The target is a DUF7678 domain-containing protein from Bacillaceae: MRKIKLNYFPNDSNWVGGTIEDLEFEAKVFDEPSKYGIYGGKVSKLSIDGIANYDRGWEFGEDEPFVKDVVEFLEDSTKRFGGGF

The starting design is a 67-residue minibinder with three helices: NELTEMERQQTVLDGLLYVVKRKREAKAAGKAAERAAERRSQEIEAVLAELFPDLMELYARNKRRAQ

Backbone model:
């Protein structure tokens, strides 16, 4: 499992940020999936420094394995308290 | 069994995303809803602080910086 560490949590916004291994990422995460999210999911924006960028569509990096790990990490987090409700 | 560091972070993230959602919905619904959401937010943050004091201290520091 690749190491993910959050540097900040949401505070009156849906933005989160951290690192995956040595690369910084920022993401906008919601409790509900949407057609604009990555794979129709809950992550509507994602930037992983130098390797991926998504903003209502892929700019680059869709096939990077770090993308899958970050998205799964963030989407799994929304199952514990309300389950996206 | 004990939560991994990733699971600890995911649990705090989930709780704080839920707080953001409740506050957003409450703004659309009016002042009584805002008071209820604030009470609920305080309950959730207190539980998270009991369970994950290190992560919630990071949250509190960042919140103080944001003014």
């Amino acid at each position: 499992m690749r190491k993910i560490k959050l540097n900040y949590f949401p505070n009156d916004s849906n933005w989160v940020g951290g690192t995956i291994e040595d690369l910084e990422f920022e993401a906008k995460v919601f409790d509900e999936p949407s057609k604009y999210g990555i794979y129709g999911g809950k992550v509507s924006k994602l930037s992983i420094d130098g390797i991926a960028n998504y903003d209502r569509g892929w700019e680059f990096g869709e096939d990077e394995p770090f993308v899958k790990d970050v998205v799964e990490f963030l989407e799994d987090s929304t199952k514990r308290f309300g389950g996206g409700f | 069994n004990e939560l991994t560091e990733m699971e600890r972070q995911q649990t705090v993230l989930d709780g704080l995303l839920y707080v953001v959602k409740r506050k957003r919905e409450a703004k659309a619904a009016g002042k009584a809803a805002e008071r209820a959401a604030e009470r609920r937010s305080q309950e959730i943050e207190a539980v998270l602080a009991e369970l994950f004091p290190d992560l919630m201290e990071l949250y509190a520091r960042n919140k103080r910086r944001a003014q």

The site spans the target's I4 to Y8 strand, the following loop with F9 and P10, and a helical stretch from F73 to F81, with acidic D12 and D31 also taking part. Binder helix 1 supplies most of the contacts. Every structure and outcome here is a computed prediction, untested by experiment. Each step changes the incumbent, the best design so far, and is judged against it.

## Step 1: Y59Q

Q: Binder Y59, in helix 3, rests against target F9 and N11. Where does Y59Q stand relative to the incumbent?

A: Far behind in predicted binding, so tyrosine stays. The variant cannot be placed reliably on the target. Glutamine probably lacks the broad, flat surface that suits the F9 ring.

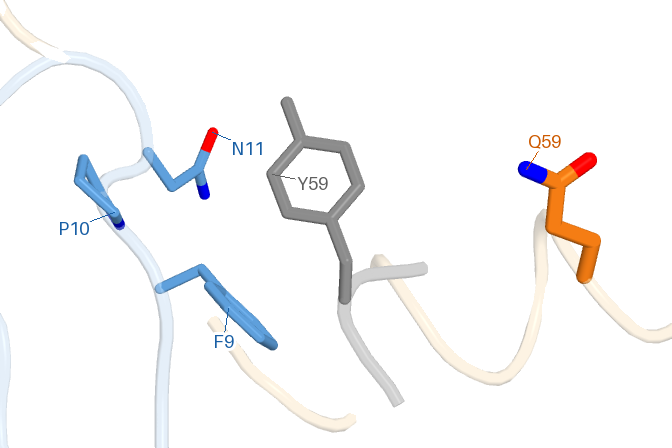
Y59Q overlaid on the incumbent's pose near target F9, P10 and N11, with the old side chain gray, the new one orange and target residues blue. The close-ups each come from a single predicted structure, whose polar contacts are dashed; the description keeps to bonds found in a majority of the models.

## Step 2: L13S

Q: Binder L13, in helix 1, nestles among target L6, F9, P10, V16 and S77. Would L13S bind any differently?

A: Yes, it is predicted to bind much more weakly, and it is dropped. No dependable binding arrangement emerges. Small, polar serine likely leaves this mostly hydrophobic pocket unfilled.

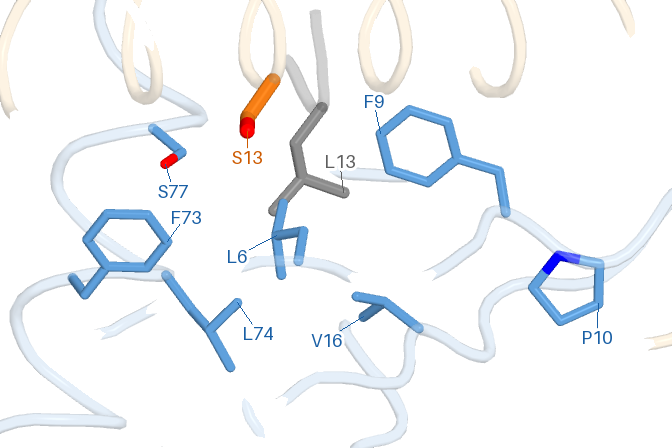
L13S among target L6, F9, P10, V16 and S77.

## Step 3: V20L

Q: Binder V20, further along helix 1, touches target S13. Does V20L increase binding, decrease it or leave it unchanged?

A: Predicted binding decreases sharply, and valine stays. The variant's placement is too uncertain for contacts to explain why. A longer side chain may fit poorly against the target loop.

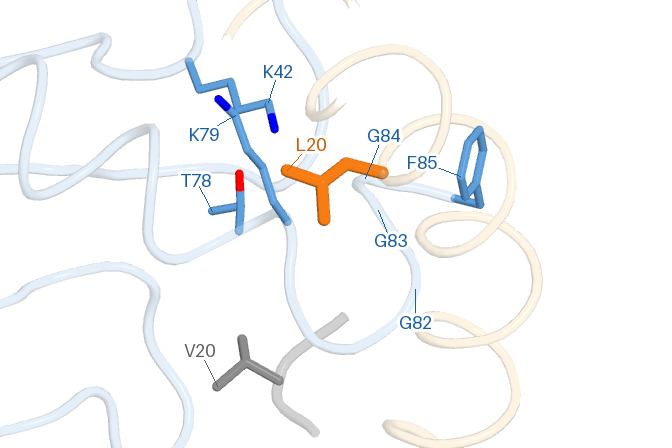
V20L overlaid on the incumbent's pose, with target K42, T78, K79 and G82 to F85 drawn.

## Step 4: L13I

Q: Return to binder L13, in its pocket by target L6, F9 and P10. Could its isomer, through L13I, boost affinity?

A: No, expected affinity falls steeply, so leucine remains. Again the complex is poorly defined. Since serine and isoleucine both fare badly, the pocket seems to need leucine's shape as well as its hydrophobicity; isoleucine branches closer to the backbone.

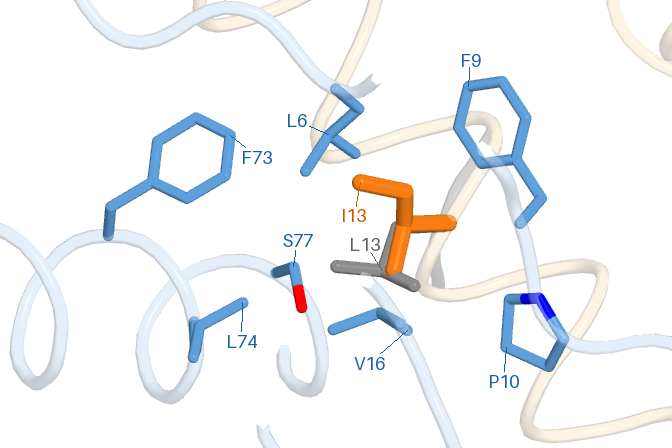
L13I overlaid on the incumbent's pose among target L6, F9, P10 and V16.

## Step 5: Q9L, L55A and K63G

Q: Binder Q9, in helix 1, hydrogen-bonds to the backbone of target I4 and L6. In helix 3, L55 touches target F9 and K63 touches target N11. What is your verdict on Q9L, L55A and K63G together?

A: Strongly unfavourable; modelled binding goes far down, and none is kept. There is no trustworthy picture of the complex. Leucine's side chain cannot hydrogen-bond, and alanine and glycine offer less packing surface, but we cannot single out a culprit.

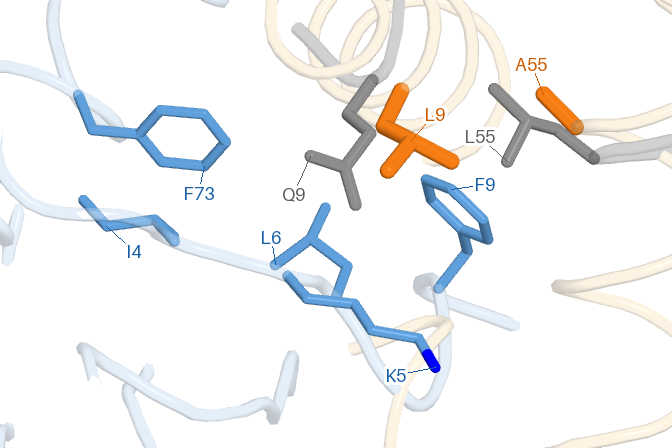
Q9L and L55A overlaid on the incumbent's pose near target I4, K5, L6, F9 and F73.

## Step 6: D14G

Q: Binder D14, in helix 1, lies against target S77, T78, R80 and F81, hydrogen-bonding to the backbone of the last two. Is D14G better, worse or a tie?

A: Far better by prediction, and it becomes the incumbent. G14 only grazes target S77 and F81, while binder I44 and V47, in helix 2, gain contacts with target F81 and F85 respectively. Removing aspartate may spare the cost of burying a charge and let the target's aromatic end settle against the binder.

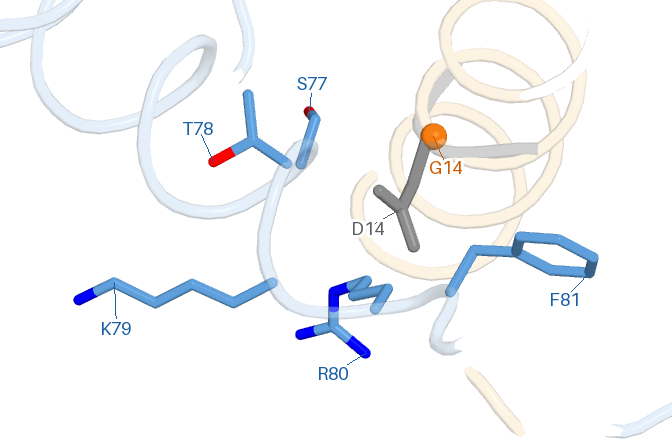
D14G beside target S77 to F81.

## Step 7: L58G

Q: In the incumbent, binder L58 of helix 3 leans on target N7. Where does L58G stand in comparison?

A: Behind in computed binding, so leucine stays. G58 makes no lasting contact. Binder N62 loses its hydrogen bond to the target N7 backbone, while binder Y59 and V47 part from target F9 and F85 respectively. Flexible glycine may loosen helix 3, spreading the damage.

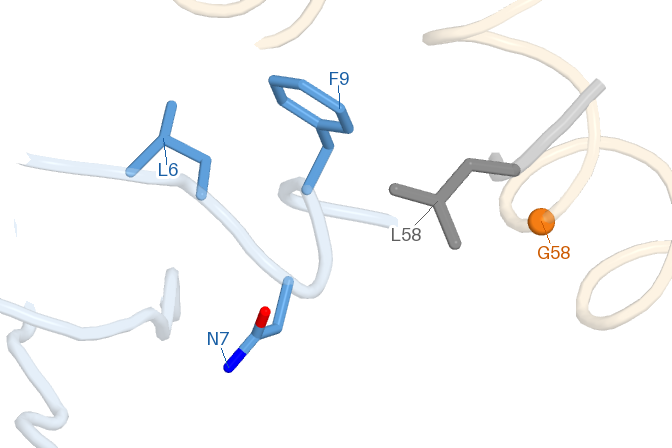
L58G near target L6, N7 and F9.

## Step 8: V20L

Q: With G14 in place, binder V20 still touches target S13. Would V20L bind any differently from this incumbent?

A: Yes, more weakly according to the prediction, and it is set aside. L20 reaches target P10, D12 and N14, but the salt bridge from binder K23 to target D12 disappears. The longer side chain perhaps nudges the loop out of position.

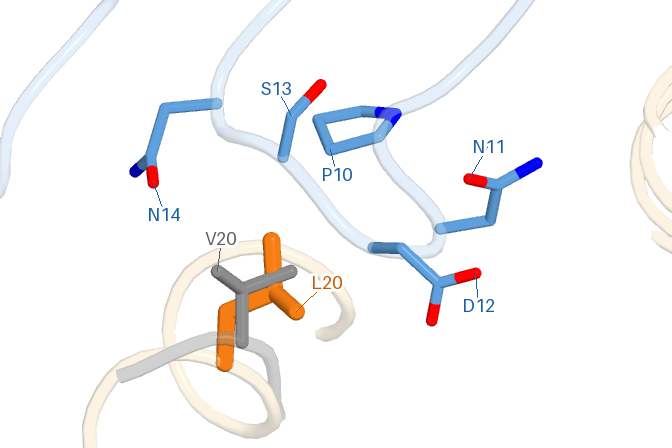
V20L against target P10 to N14.

## Step 9: T11I

Q: Binder T11, in helix 1, just brushes target R80. How would you classify binding after T11I: increased, decreased or unchanged?

A: Increased, as modelled, and T11I joins the incumbent. I11 now sits against target R80, and binder Y18 gains a contact with target F85 as binder V47 loses its own. Isoleucine plausibly suits the hydrocarbon stem beneath arginine's charged tip.

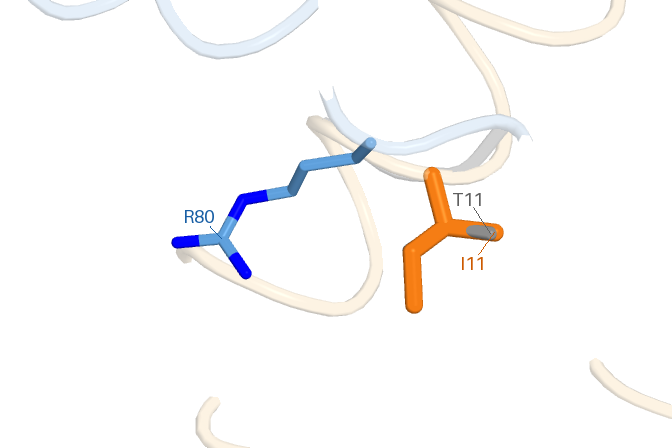
T11I beside target R80.

## Step 10: R24K

Q: Binder R24, late in helix 1, at this stage only skims target N14 and D31. Could R24K strengthen binding?

A: No, predicted binding stays about level, and the incumbent keeps arginine. K24 lightly touches target N14 and F30, and the contact with target F85 passes from binder Y18 back to V47. Swapping one positive residue for another probably matters little where contact is so light.

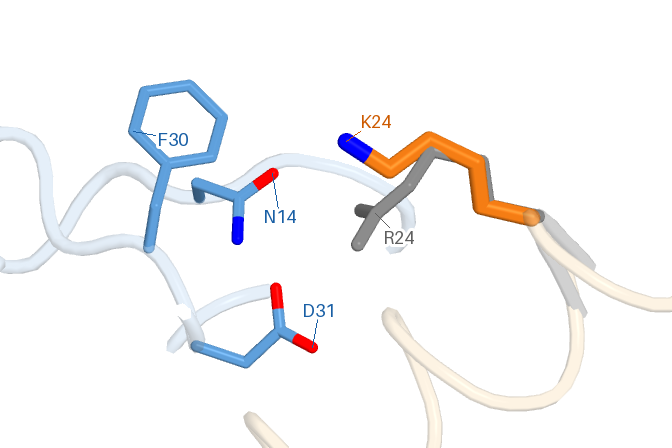
R24K near target N14, F30 and D31.

## Step 11: E2P, R22I and A26G

Q: Binder E2, in the opening loop, and R22 and A26, in helix 1, have no consistent contact with the target. What verdict would you give E2P, R22I and A26G together?

A: Favourable; computed binding goes up, and all three are carried forward. The new residues make no persistent target contact either, so contacts do not explain the gain. An effect on the binder's own conformation is possible, but no single substitution can take the credit.

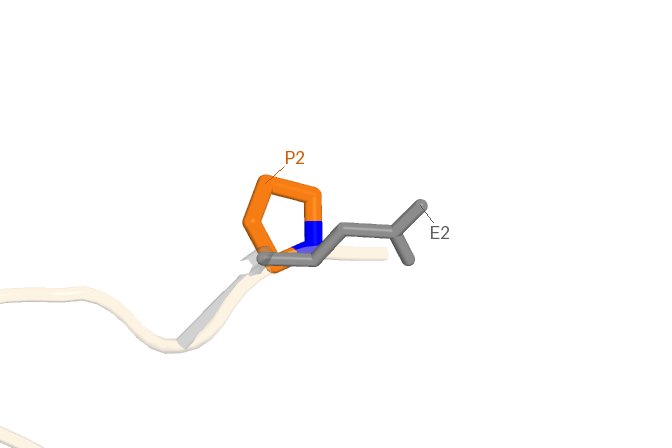
E2P, with no target residue close enough to draw.

## Step 12: Y18F

Q: Binder Y18, in helix 1, meets target F81, G84 and F85. Would you tag Y18F as better, worse or a tie?

A: A predicted tie, so tyrosine remains. Without the hydroxyl, F18 keeps only its contact with target F81. This suggests that reaching the target's very tip adds little.

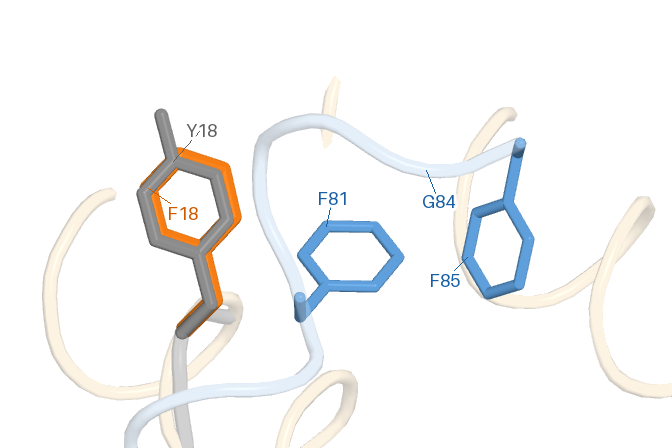
Y18F with target F81, G84 and F85.

## Step 13: N1Q, G15A and V20K

Q: Binder N1, at the chain's start, has no regular target partner. In helix 1, G15 grazes target F81 and V20 touches target S13. Where do N1Q, G15A and V20K together leave the design?

A: Behind the incumbent in expected binding, and all are dropped. Q1 stays unengaged, A15 rests on target F81, and K20 hydrogen-bonds to target N14 and the N11 backbone. Packing shifts along helix 1: L13 trades target V16 for L74, and L17 trades target P10 for F85. Binder K23 also loses its salt bridge to target D12, echoing V20L. Length at position 20 may be the trouble, though this step does not isolate it.

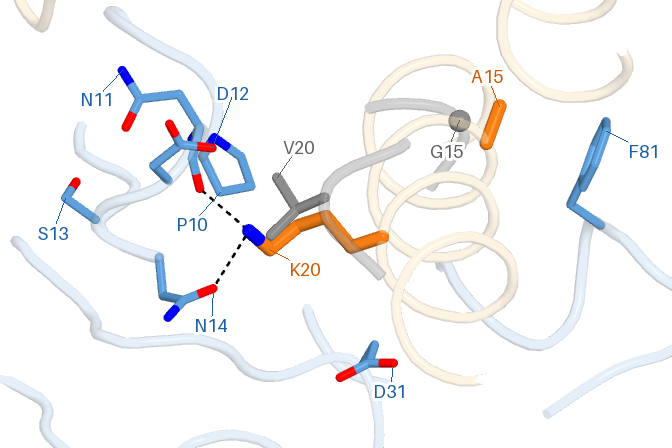
V20K and G15A with target P10 to N14, D31 and F81.

## Step 14: K23R

Q: Binder K23, in helix 1, forms that salt bridge with target D12. Would K23R bind any differently?

A: No, essentially no differently as computed, and lysine stays. R23 finds no stable partner, while binder R24 exchanges the incumbent's salt bridge to target D31 for a hydrogen bond to target N14. The D12 bridge thus seems dispensable, so its loss alone probably does not explain the position 20 results.

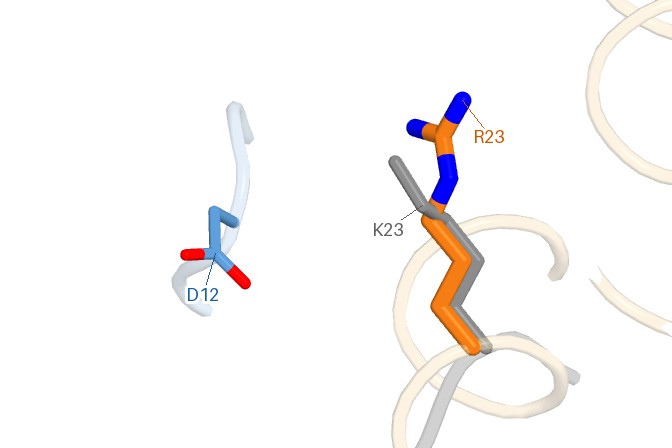
K23R near target D12.

## Step 15: V12W

Q: Binder V12, in helix 1, sits against target F9. With V12W, is binding increased, decreased or unchanged?

A: Greatly decreased in the prediction, so valine is retained. W12 still touches target F9, but binder L13 and L55 lose that ring. New contacts from binder L58 to target F9 and binder L16 to target P10 do not compensate. Bulky tryptophan likely pries F9 from its snug surroundings.

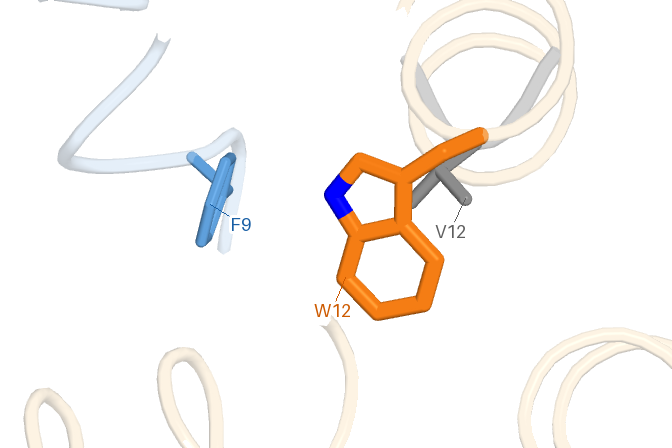
V12W against target F9.

## Step 16: Q9W

Q: Binder Q9 lies along target K5 and L6 while hydrogen-bonding to that strand's backbone. Could Q9W boost affinity?

A: No, it reduces predicted affinity, and glutamine stays. W9 touches target K5, L6, F9 and F73, but the backbone hydrogen bonds vanish. Binder L13 and L55 lose target F9, and binder L58 lets go of target N7. These losses apparently outweigh the gains, which include a salt bridge from binder E7 to target R80.

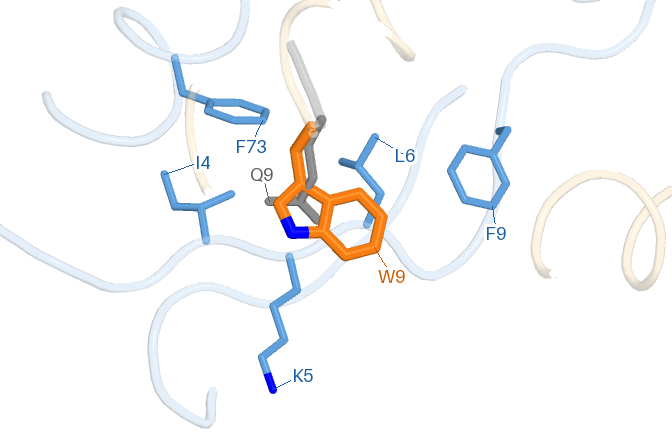
Q9W with target I4, K5, L6, F9 and F73.

## What the target wants

The best design overall carries E2P, T11I, D14G, R22I and A26G, and is predicted to bind far better than the start, with a confidently modelled interface: NPLTEMERQQIVLGGLLYVVKIKREGKAAGKAAERAAERRSQEIEAVLAELFPDLMELYARNKRRAQ

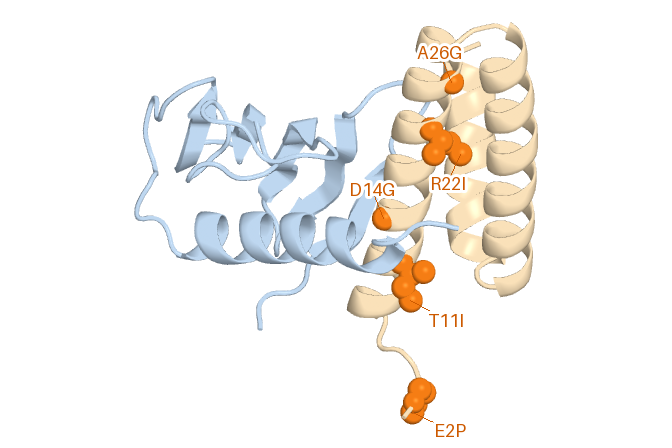
The whole final complex, with the target pale blue, the binder pale orange and side chains that differ from the start as orange spheres.

The predictions favour a closely fitted hydrophobic cradle for target F9, built from binder V12, L13, L16, L55 and Y59. Among the residues tried, they prefer leucine at 13, compact valine at 12 and aromatic tyrosine at 59. Along the target's strand, they favour binder Q9 for its backbone hydrogen bonds and L58 for packing against target N7.

Near target R80 and F81, the modelled preference is for room and nonpolar surface: glycine at binder position 14, isoleucine at 11, and either tyrosine or phenylalanine at 18. Facing target D12 and D31, lysine and arginine serve about equally at binder positions 23 and 24.

The predictions argue against tryptophan at binder positions 9 or 12, longer side chains at 20, aspartate at 14 and glycine at 58. On this target, added contacts seem most useful when they leave the fit around F9 and its loop undisturbed.